# A nanobody on a dienelactone hydrolase domain: reading an interface mutation by mutation

The target, a dienelactone hydrolase domain-containing protein: MGSDISLTTPDNFKLGAYIAEPAGPPKGAVVVIQEIFGVNSHIREVTDGYAQAGYWAIAPKIFDRIEADIELGYTESDMGTGIELAFQKLDMQQTLADLQVAINEAGKHGKVGVVGYCFGGLLTWLSSCQLEGVAAASSYYGGGVAGQLDNTPKCPVIFHFGELDVHIPMSDVEAVKAAQPDSPVYVYAADHGFNCDHRESYNEAASKLALQRTLDHFASHLTA

The starting binder, a nanobody of 118 residues: QVKLEESGGGLVQAGGSLRLSCAASGSDSRLDLGGWFRQAPGKEREFVADIFFPYGKTYYADSVKGRFTIYRDNYKNTVYLQMNSLKPEDTAVYYCNAFSYSGMRLYWGQGTQVTVSS

Computed backbone of the complex, before any changes:
Amino acid sequence: MGSDISLTTPDNFKLGAYIAEPAGPPKGAVVVIQEIFGVNSHIREVTDGYAQAGYWAIAPKIFDRIEADIELGYTESDMGTGIELAFQKLDMQQTLADLQVAINEAGKHGKVGVVGYCFGGLLTWLSSCQLEGVAAASSYYGGGVAGQLDNTPKCPVIFHFGELDVHIPMSDVEAVKAAQPDSPVYVYAADHGFNCDHRESYNEAASKLALQRTLDHFASHLTA
Amino acid sequence: QVKLEESGGGLVQAGGSLRLSCAASGSDSRLDLGGWFRQAPGKEREFVADIFFPYGKTYYADSVKGRFTIYRDNYKNTVYLQMNSLKPEDTAVYYCNAFSYSGMRLYWGQGTQVTVSS
């Protein structure tokens, strides 16, 4: 479906990205932010899905600063490696700068929405607050968002959380609701990672409803 | 902030047993996952075992499955690694780690040496 490209960052780093193009003229563009597992087959499939919905879609390989083309599975060893990559080896400010490059590239194709999952859900929140050129954001089960609520978004943001999420307690979700009263917070009868159909945590009903809500959100804000 | 302190390492004969402890202390960050990694001289650090605190679910590397047991004492904020039927290839520095999903923060201990003599 899609292909790999290389983006040159302001510090001359060659950041990889997976792109997927829609069949016709783009309705807008979507930046898909990976989980802790890299731009793996699941994230490529998600990116393809936004292209199938009519958006020019890009998934930047934010782990490339550590090692090019990291793709992990979902074993416990993979989770441990992914946690170390995301929360010890990555530099958050550099990662946000690299995301800005991807957002700028996406902006060549229309107004830009940002969507992200797990770790990418946190980065989606931060992108909506700290980066330029984001017209709408949709954050899925973003662990750590509750610790970043001193930020103020520059664009409309929606949030998706699982009521049964073993990693994000409902007290964190309530903190997000309290700090962001004008941002819809959707809660599903689902666990962390409910959107990933490669995992046991997949919940088809929650995944489909959250996707519909994300697409409605992007249609409202990316097509004006 | 959280501090992790390993103890229980040492010298043991092949076939023997050791129990490693990883005690967490410090700030009020909630920890969700704890585990053990090891690094032998000249080798990459490798996963040994971990435990997911909310459900007590455990995972093991194939090389230690059936010989090592990881468990947690919630009241002492301590994760243990019981190592039985030790082999010379288990010789390594053992590091514990812990992760907080809500704080998005990974912590490492300083390591404890385990040496298994033949």

Residues of both proteins are numbered sequentially along the chains shown. No binding was measured here: the structures, and the effects of every mutation, are a prediction model's output.

The site on the target had three parts. The first was a helical stretch from Glu76 to Gln88, which offered both acidic residues (Glu76, Glu84) and greasy ones (Met79, Ile83, Phe87). The second was a glycine-rich segment around Gly143, Gly144, Ala146 and Gly147. The third was a loop from Glu163 to Pro169, leading into a short helical stretch with Asp172.

In the starting model, the binder's CDR2 covered the helix and the loop: Tyr59 lay against Glu76, Phe52 against His167 and Tyr55 against Val166. In CDR3, Phe99 met Ile83 and Phe87, Tyr101 met His167, and Met104 and Leu106 filled in greasy contacts nearby. The framework residues Phe47 and Trp108 contributed at the edges, and Asp50 sat close to Glu76 despite their matching negative charges.

Each mutant below was compared with the parent sequence, meaning the best design up to that point.

## 1. Leu33→Arg

This mutation replaced a greasy CDR1 residue with a long, positively charged one. The mutant was set against the parent sequence, and its predicted binding to the target was found to be indistinguishable. Leu33 had made only marginal contact with the target's Glu76 and Ile83. Arg33 formed a salt bridge with Glu76 and rested on Met79, while the binder's Leu106 lost its contact with Gln88. The new charge pair suited an acidic residue, but its benefit may have been offset by the cost of stripping water from both charges. The parent sequence kept Leu33.

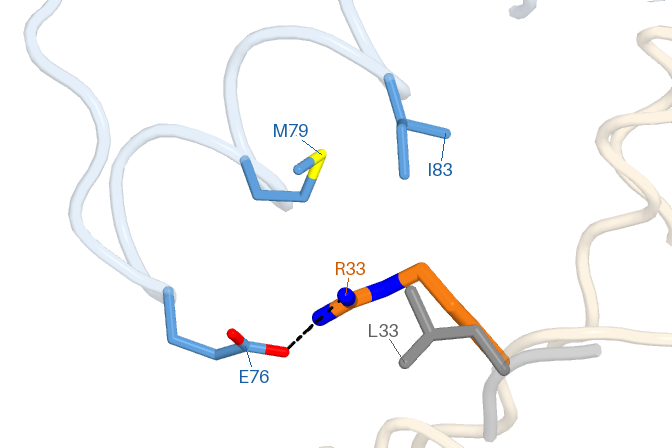
Close-up of Leu33→Arg, with the old side chain in gray, the new one in orange and the target's Glu76, Met79 and Ile83 in blue. Each close-up shows one of several predicted models, with close polar atoms joined by dashes; some don't hold up in repeat predictions, and the text doesn't count them.

## 2. Pro54→Arg

Here a compact, rigid proline in CDR2 became arginine. With this mutation, the model suggested, the binder may well bind the target far more avidly. Pro54 had only grazed the target's Val166. The side chain of Arg54 hydrogen-bonded to the backbone of Asp165 and Ile168 and lay against Pro169. A likely reason is that arginine is long and polar enough to engage this loop in ways proline cannot. Arg54 was carried forward into the parent sequence.

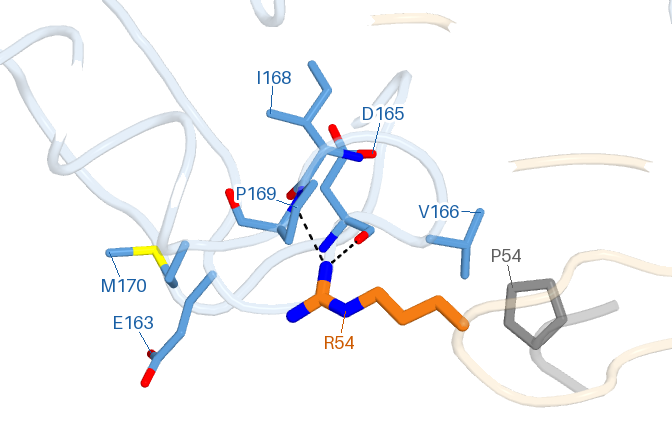
Close-up of Pro54→Arg, with the target's Glu163, Asp165, Val166, Ile168, Pro169 and Met170.

## 3. Tyr59→Ile

This mutation, also in CDR2, exchanged a large aromatic residue with a hydroxyl group for a smaller, purely greasy one. The mutant was predicted to bind the target much more loosely. Tyr59 had packed against the target's Glu76. Isoleucine could not be placed with confidence, so the model offers no reliable picture of what replaced that contact. Its lack of both the ring and the hydroxyl may explain the loss, since a plain hydrocarbon has little to offer an acidic neighbor. Tyr59 stayed.

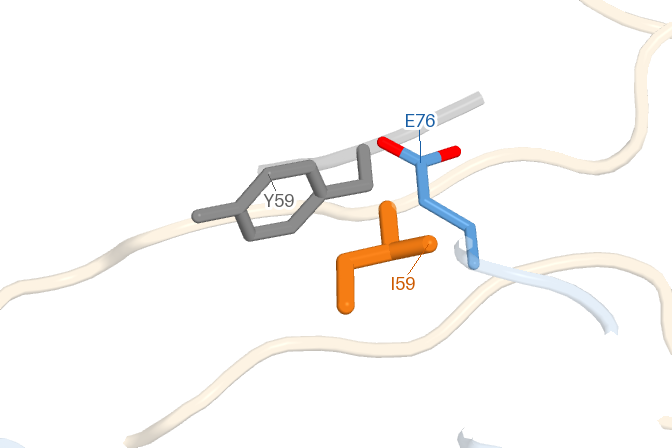
Close-up of Tyr59→Ile, with the target's Glu76.

## 4. Phe52→Trp

One aromatic residue in CDR2 gave way to a larger one. For this mutant, predicted binding to the target was much higher. Phe52 had packed against the target's Met79, Val166 and His167. Trp52 kept Met79 and His167, exchanged Val166 for Ile83, and added a hydrogen bond to Glu76. That bond probably mattered: tryptophan's side chain can form one, whereas phenylalanine's cannot. Trp52 joined Arg54 in the parent sequence.

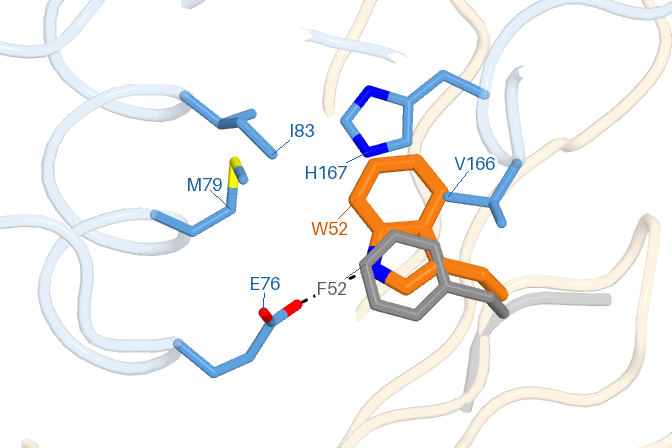
Close-up of Phe52→Trp, with the target's Glu76, Met79, Ile83, Val166 and His167.

## 5. Ser102→Leu

This mutation put a bulkier, greasy side chain in place of a small polar one in CDR3. According to the prediction, it made the binder better at holding the target, a plain gain rather than a large one. Ser102 had made only slight contact with the target's Gly144 and Gly147. Leu102 settled against Ala146. The extra nonpolar surface plausibly suited this part of the target, where the neighboring residues are small and carry no charge. Leu102 was carried forward, so the parent sequence now held Trp52, Arg54 and Leu102.

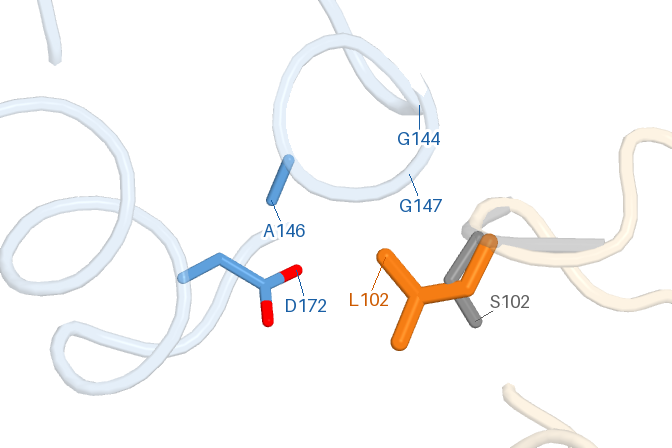
Close-up of Ser102→Leu, with the target's Gly144, Ala146, Gly147 and Asp172.

## 6. Tyr55→Leu

In CDR2, next to Arg54, an aromatic residue was changed to a smaller aliphatic one. The mutation was expected to leave binding as it was. Tyr55 had packed against the target's Val166, and Leu55 did the same. Since valine is greasy, either side chain could plausibly satisfy it, and the tyrosine's ring and hydroxyl did not appear essential. With no predicted advantage to the change, the parent sequence kept Tyr55.

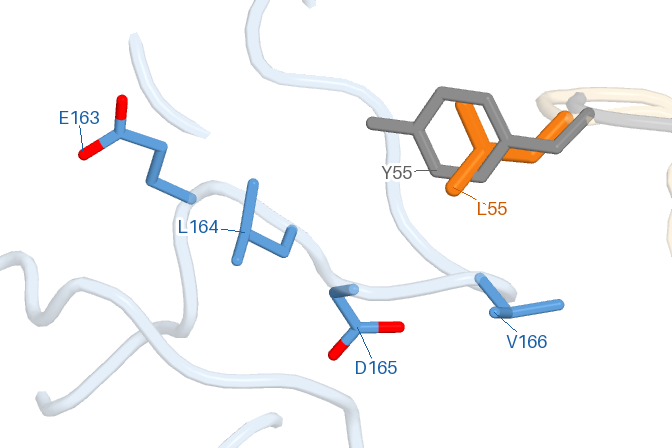
Close-up of Tyr55→Leu, with the target's Glu163, Leu164, Asp165 and Val166.

## 7. Tyr101→Asp

This mutation replaced a CDR3 aromatic residue with a short, negatively charged one. Set against the parent sequence, the mutant was found to be inferior in predicted binding. Tyr101 had touched the target's Gly143 and His167 and hydrogen-bonded to His167. Asp101 kept only the contact with Gly143, although the binder's Met104 gained one with Gly144. The shorter side chain probably gave up more at His167 than that small gain returned. Tyr101 stayed.

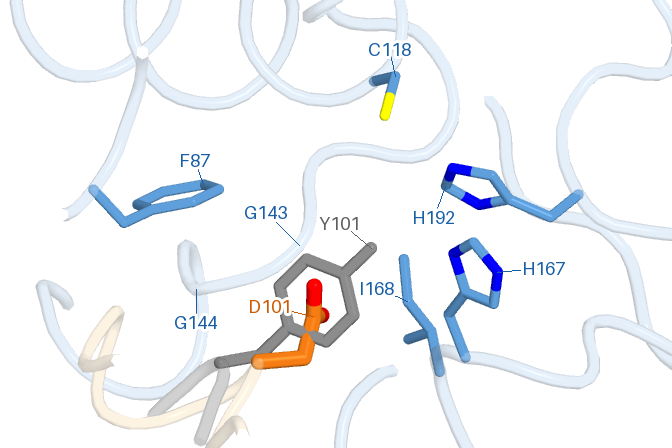
Close-up of Tyr101→Asp, with the target's Phe87, Cys118, Gly143, Gly144, His167, Ile168 and His192.

## 8. Tyr101→Phe

At the same CDR3 position, this mutation kept the aromatic ring and removed only the hydroxyl. With it, the binder may well bind the target less avidly, by the model's estimate. Phe101 still packed against the target's Gly143 and His167, and its backbone gained a hydrogen bond to the backbone of Gly144. The side chain's hydrogen bond to His167 was gone, however, and the binder's Trp52 lost its contact with Ile83. The missing hydroxyl is a reasonable suspect, because the ring contacts themselves survived. Tyr101 remained in the parent sequence.

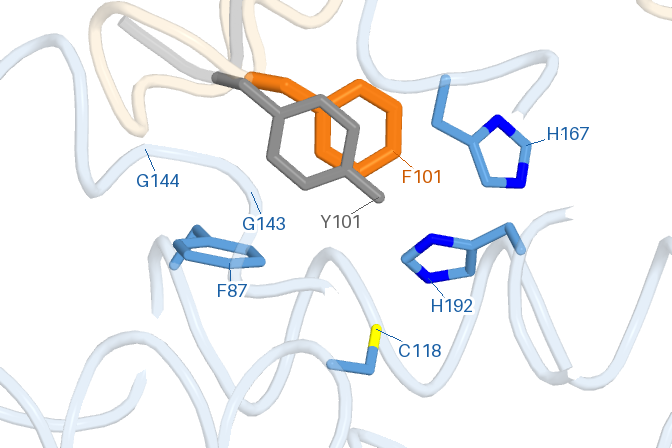
Close-up of Tyr101→Phe, with the target's Phe87, Cys118, Gly143, Gly144, His167 and His192.

## 9. Tyr101→Ser

This mutation did roughly the reverse, keeping a hydroxyl but discarding the ring. The mutant was predicted to bind the target far more loosely. Where Tyr101 had packed firmly and hydrogen-bonded to His167, Ser101 made only faint contact with the target's Gly143, Gly144 and His167. A hydroxyl on so small a side chain was apparently no substitute for tyrosine's size. The parent sequence was unchanged.

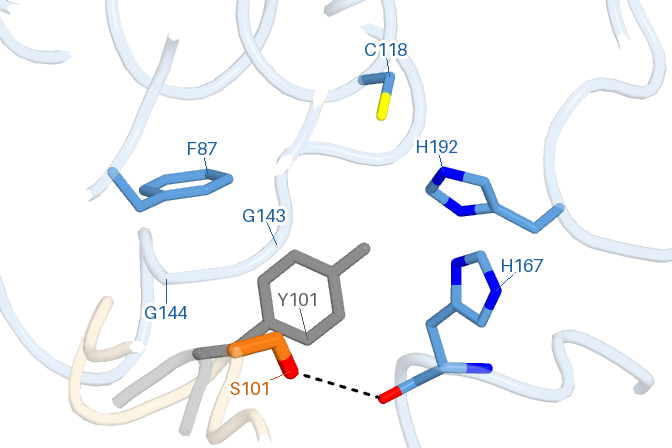
Close-up of Tyr101→Ser, with the target's Phe87, Cys118, Gly143, Gly144, His167 and His192.

## 10. Tyr101→Arg

The same CDR3 residue was now changed to a long, positively charged one. For this mutant, predicted binding to the target was much lower. Arg101 made a salt bridge with the target's Glu76, packed against Ile83 and His167, and hydrogen-bonded to His167 through its own backbone. On paper that is a respectable set of contacts. But the whole binder had shifted to a different pose, so they cannot be compared one for one with those of Tyr101, and they do not explain the drop. Tyr101 stayed.

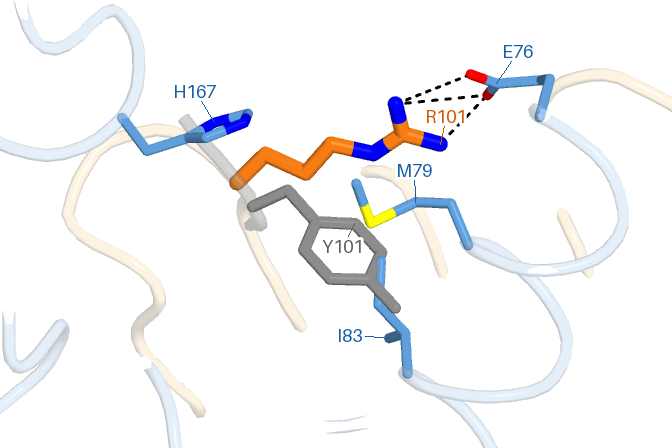
Close-up of Tyr101→Arg, with the old binder laid onto the new pose and the target's Glu76, Met79, Ile83 and His167.

## 11. Arg54→His

This mutation returned to CDR2 and shortened the arginine introduced earlier. According to the prediction, it made the binder no better or worse at holding the target. Arg54 had hydrogen-bonded to the backbone of the target's Asp165 and packed against Val166, Ile168 and Pro169. His54 kept only Pro169. Meanwhile the binder's neighboring Tyr55 gained a hydrogen bond to the backbone of Glu163 and a contact with Asp165. Those gains may have made up for what the shorter side chain gave away. Arg54 was retained.

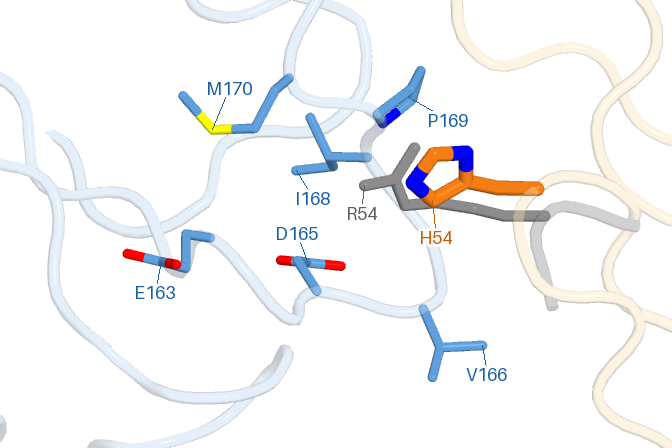
Close-up of Arg54→His, with the target's Glu163, Asp165, Val166, Ile168, Pro169 and Met170.

## 12. Leu102→Met

Another residue introduced earlier, this one in CDR3, was exchanged for a similarly sized and more flexible greasy one. The mutation was expected to leave binding as it was. Leu102 had packed against the target's Ala146; Met102 did so too and also reached Gly147. The two side chains are both nonpolar and of comparable bulk, which fits the lack of a predicted difference. Leu102 stayed in the parent sequence.

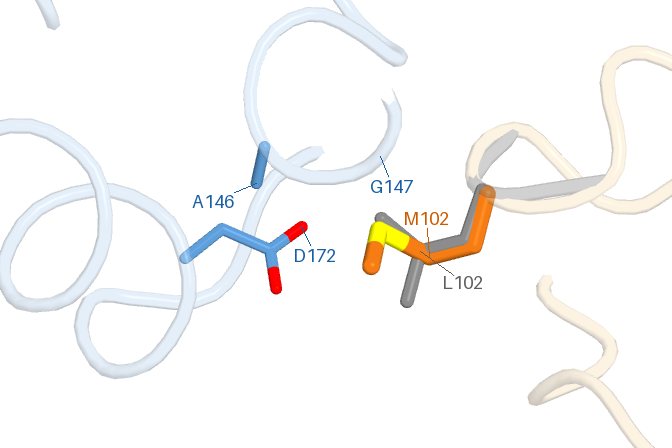
Close-up of Leu102→Met, with the target's Ala146, Gly147 and Asp172.

## 13. Arg30→Ser

This mutation cut a long, charged CDR1 side chain down to a small polar one. Set against the parent sequence, the mutant was found to be far inferior in predicted binding. Arg30 had packed against the target's Pro169 and formed a salt bridge with Asp172. Ser30 held no steady contact with the target, and the binder's Met104 also lost its contact with Gln148. Serine has neither the charge to pair with Asp172 nor much length, which probably accounts for a good part of the loss. Arg30 stayed.

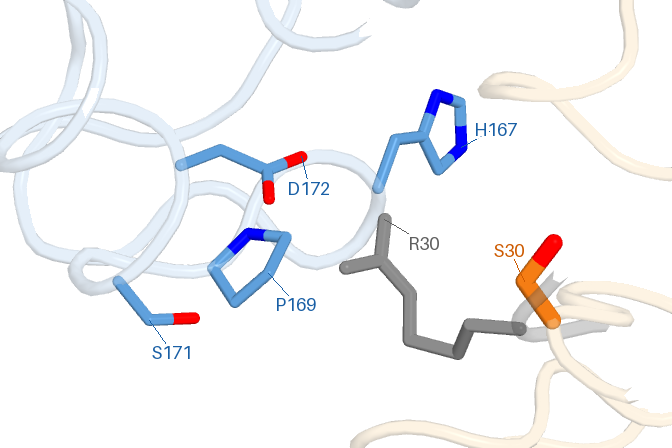
Close-up of Arg30→Ser, with the target's His167, Pro169, Ser171 and Asp172.

## 14. Arg30→Ile

At the same CDR1 position, this mutation supplied a bulkier, greasy side chain without a charge. With it, the binder may well bind the target far less avidly, the model indicated. Ile30 made no steady contact with the target either, losing both Pro169 and the salt bridge to Asp172. Two hydrogen bonds elsewhere disappeared as well: the one from the binder's Arg54 to the backbone of Asp165, and the one from Tyr101 to His167. Greasy bulk evidently did not stand in for positive charge beside an acidic residue. Arg30 was kept.

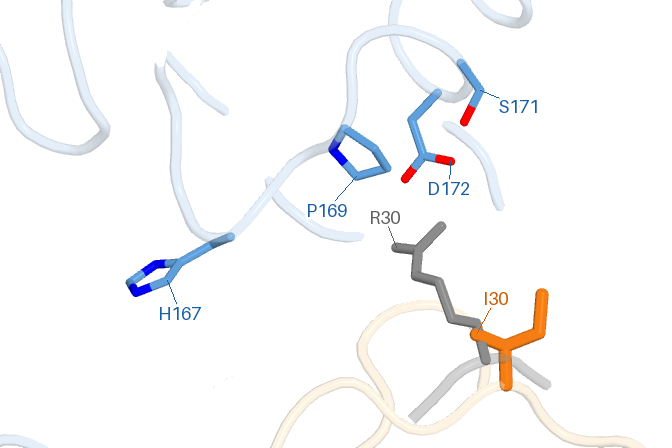
Close-up of Arg30→Ile, with the target's His167, Pro169, Ser171 and Asp172.

## 15. Phe99→Thr

This mutation replaced a CDR3 aromatic residue with a small, partly polar one. The mutant was predicted to bind the target much more loosely. Phe99 had packed against the target's Ile83 and Phe87, two greasy residues on the helix. Thr99 could not be placed with confidence. A smaller, more polar side chain would be expected to cover such a surface poorly. The parent sequence kept Phe99.

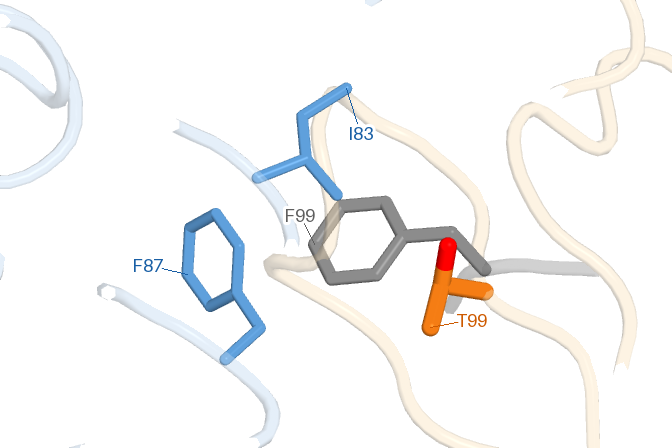
Close-up of Phe99→Thr, with the target's Ile83 and Phe87.

## The final design

The best design overall carried three mutations relative to the start, Phe52→Trp, Pro54→Arg and Ser102→Leu, and was predicted to bind far better than the starting nanobody.

The final binder: QVKLEESGGGLVQAGGSLRLSCAASGSDSRLDLGGWFRQAPGKEREFVADIWFRYGKTYYADSVKGRFTIYRDNYKNTVYLQMNSLKPEDTAVYYCNAFSYLGMRLYWGQGTQVTVSS

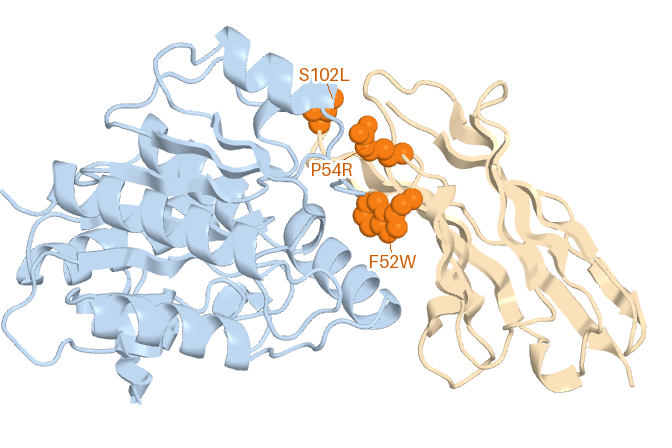
The whole final complex, with the target in pale blue, the binder in pale orange and the side chains that differ from the start as orange spheres.

## What this target wants from a binder

The predictions favored a binder that matched each part of the site with its own chemistry. Against the acidic residues, they favored arginine at position 30, beside Asp172; neither serine nor isoleucine could replace it. They also favored tyrosine over isoleucine at 59 and tryptophan over phenylalanine at 52, both near Glu76. Yet a new salt bridge was no guarantee: arginine at 33 paired with Glu76 without a predicted gain.

Along the loop from Glu163 to Pro169, position 54 favored arginine or histidine over proline. Position 55 tolerated tyrosine or leucine against Val166. On the greasy face of the helix, position 99 favored phenylalanine over threonine. Beside Ala146, position 102 favored a mid-sized nonpolar side chain, leucine or methionine, over serine.

Position 101 was the most exacting of those examined. Tyrosine was predicted to do better than aspartate, phenylalanine, serine and arginine, which suggests that its ring and hydroxyl both count near His167.

The changes to avoid, then, are removing the charge at 30, trimming the aromatic residues at 59 and 99, and altering Tyr101. Phe47, Asp50, Met104, Leu106 and Trp108 also lay at the interface but were never varied, so their importance remains open.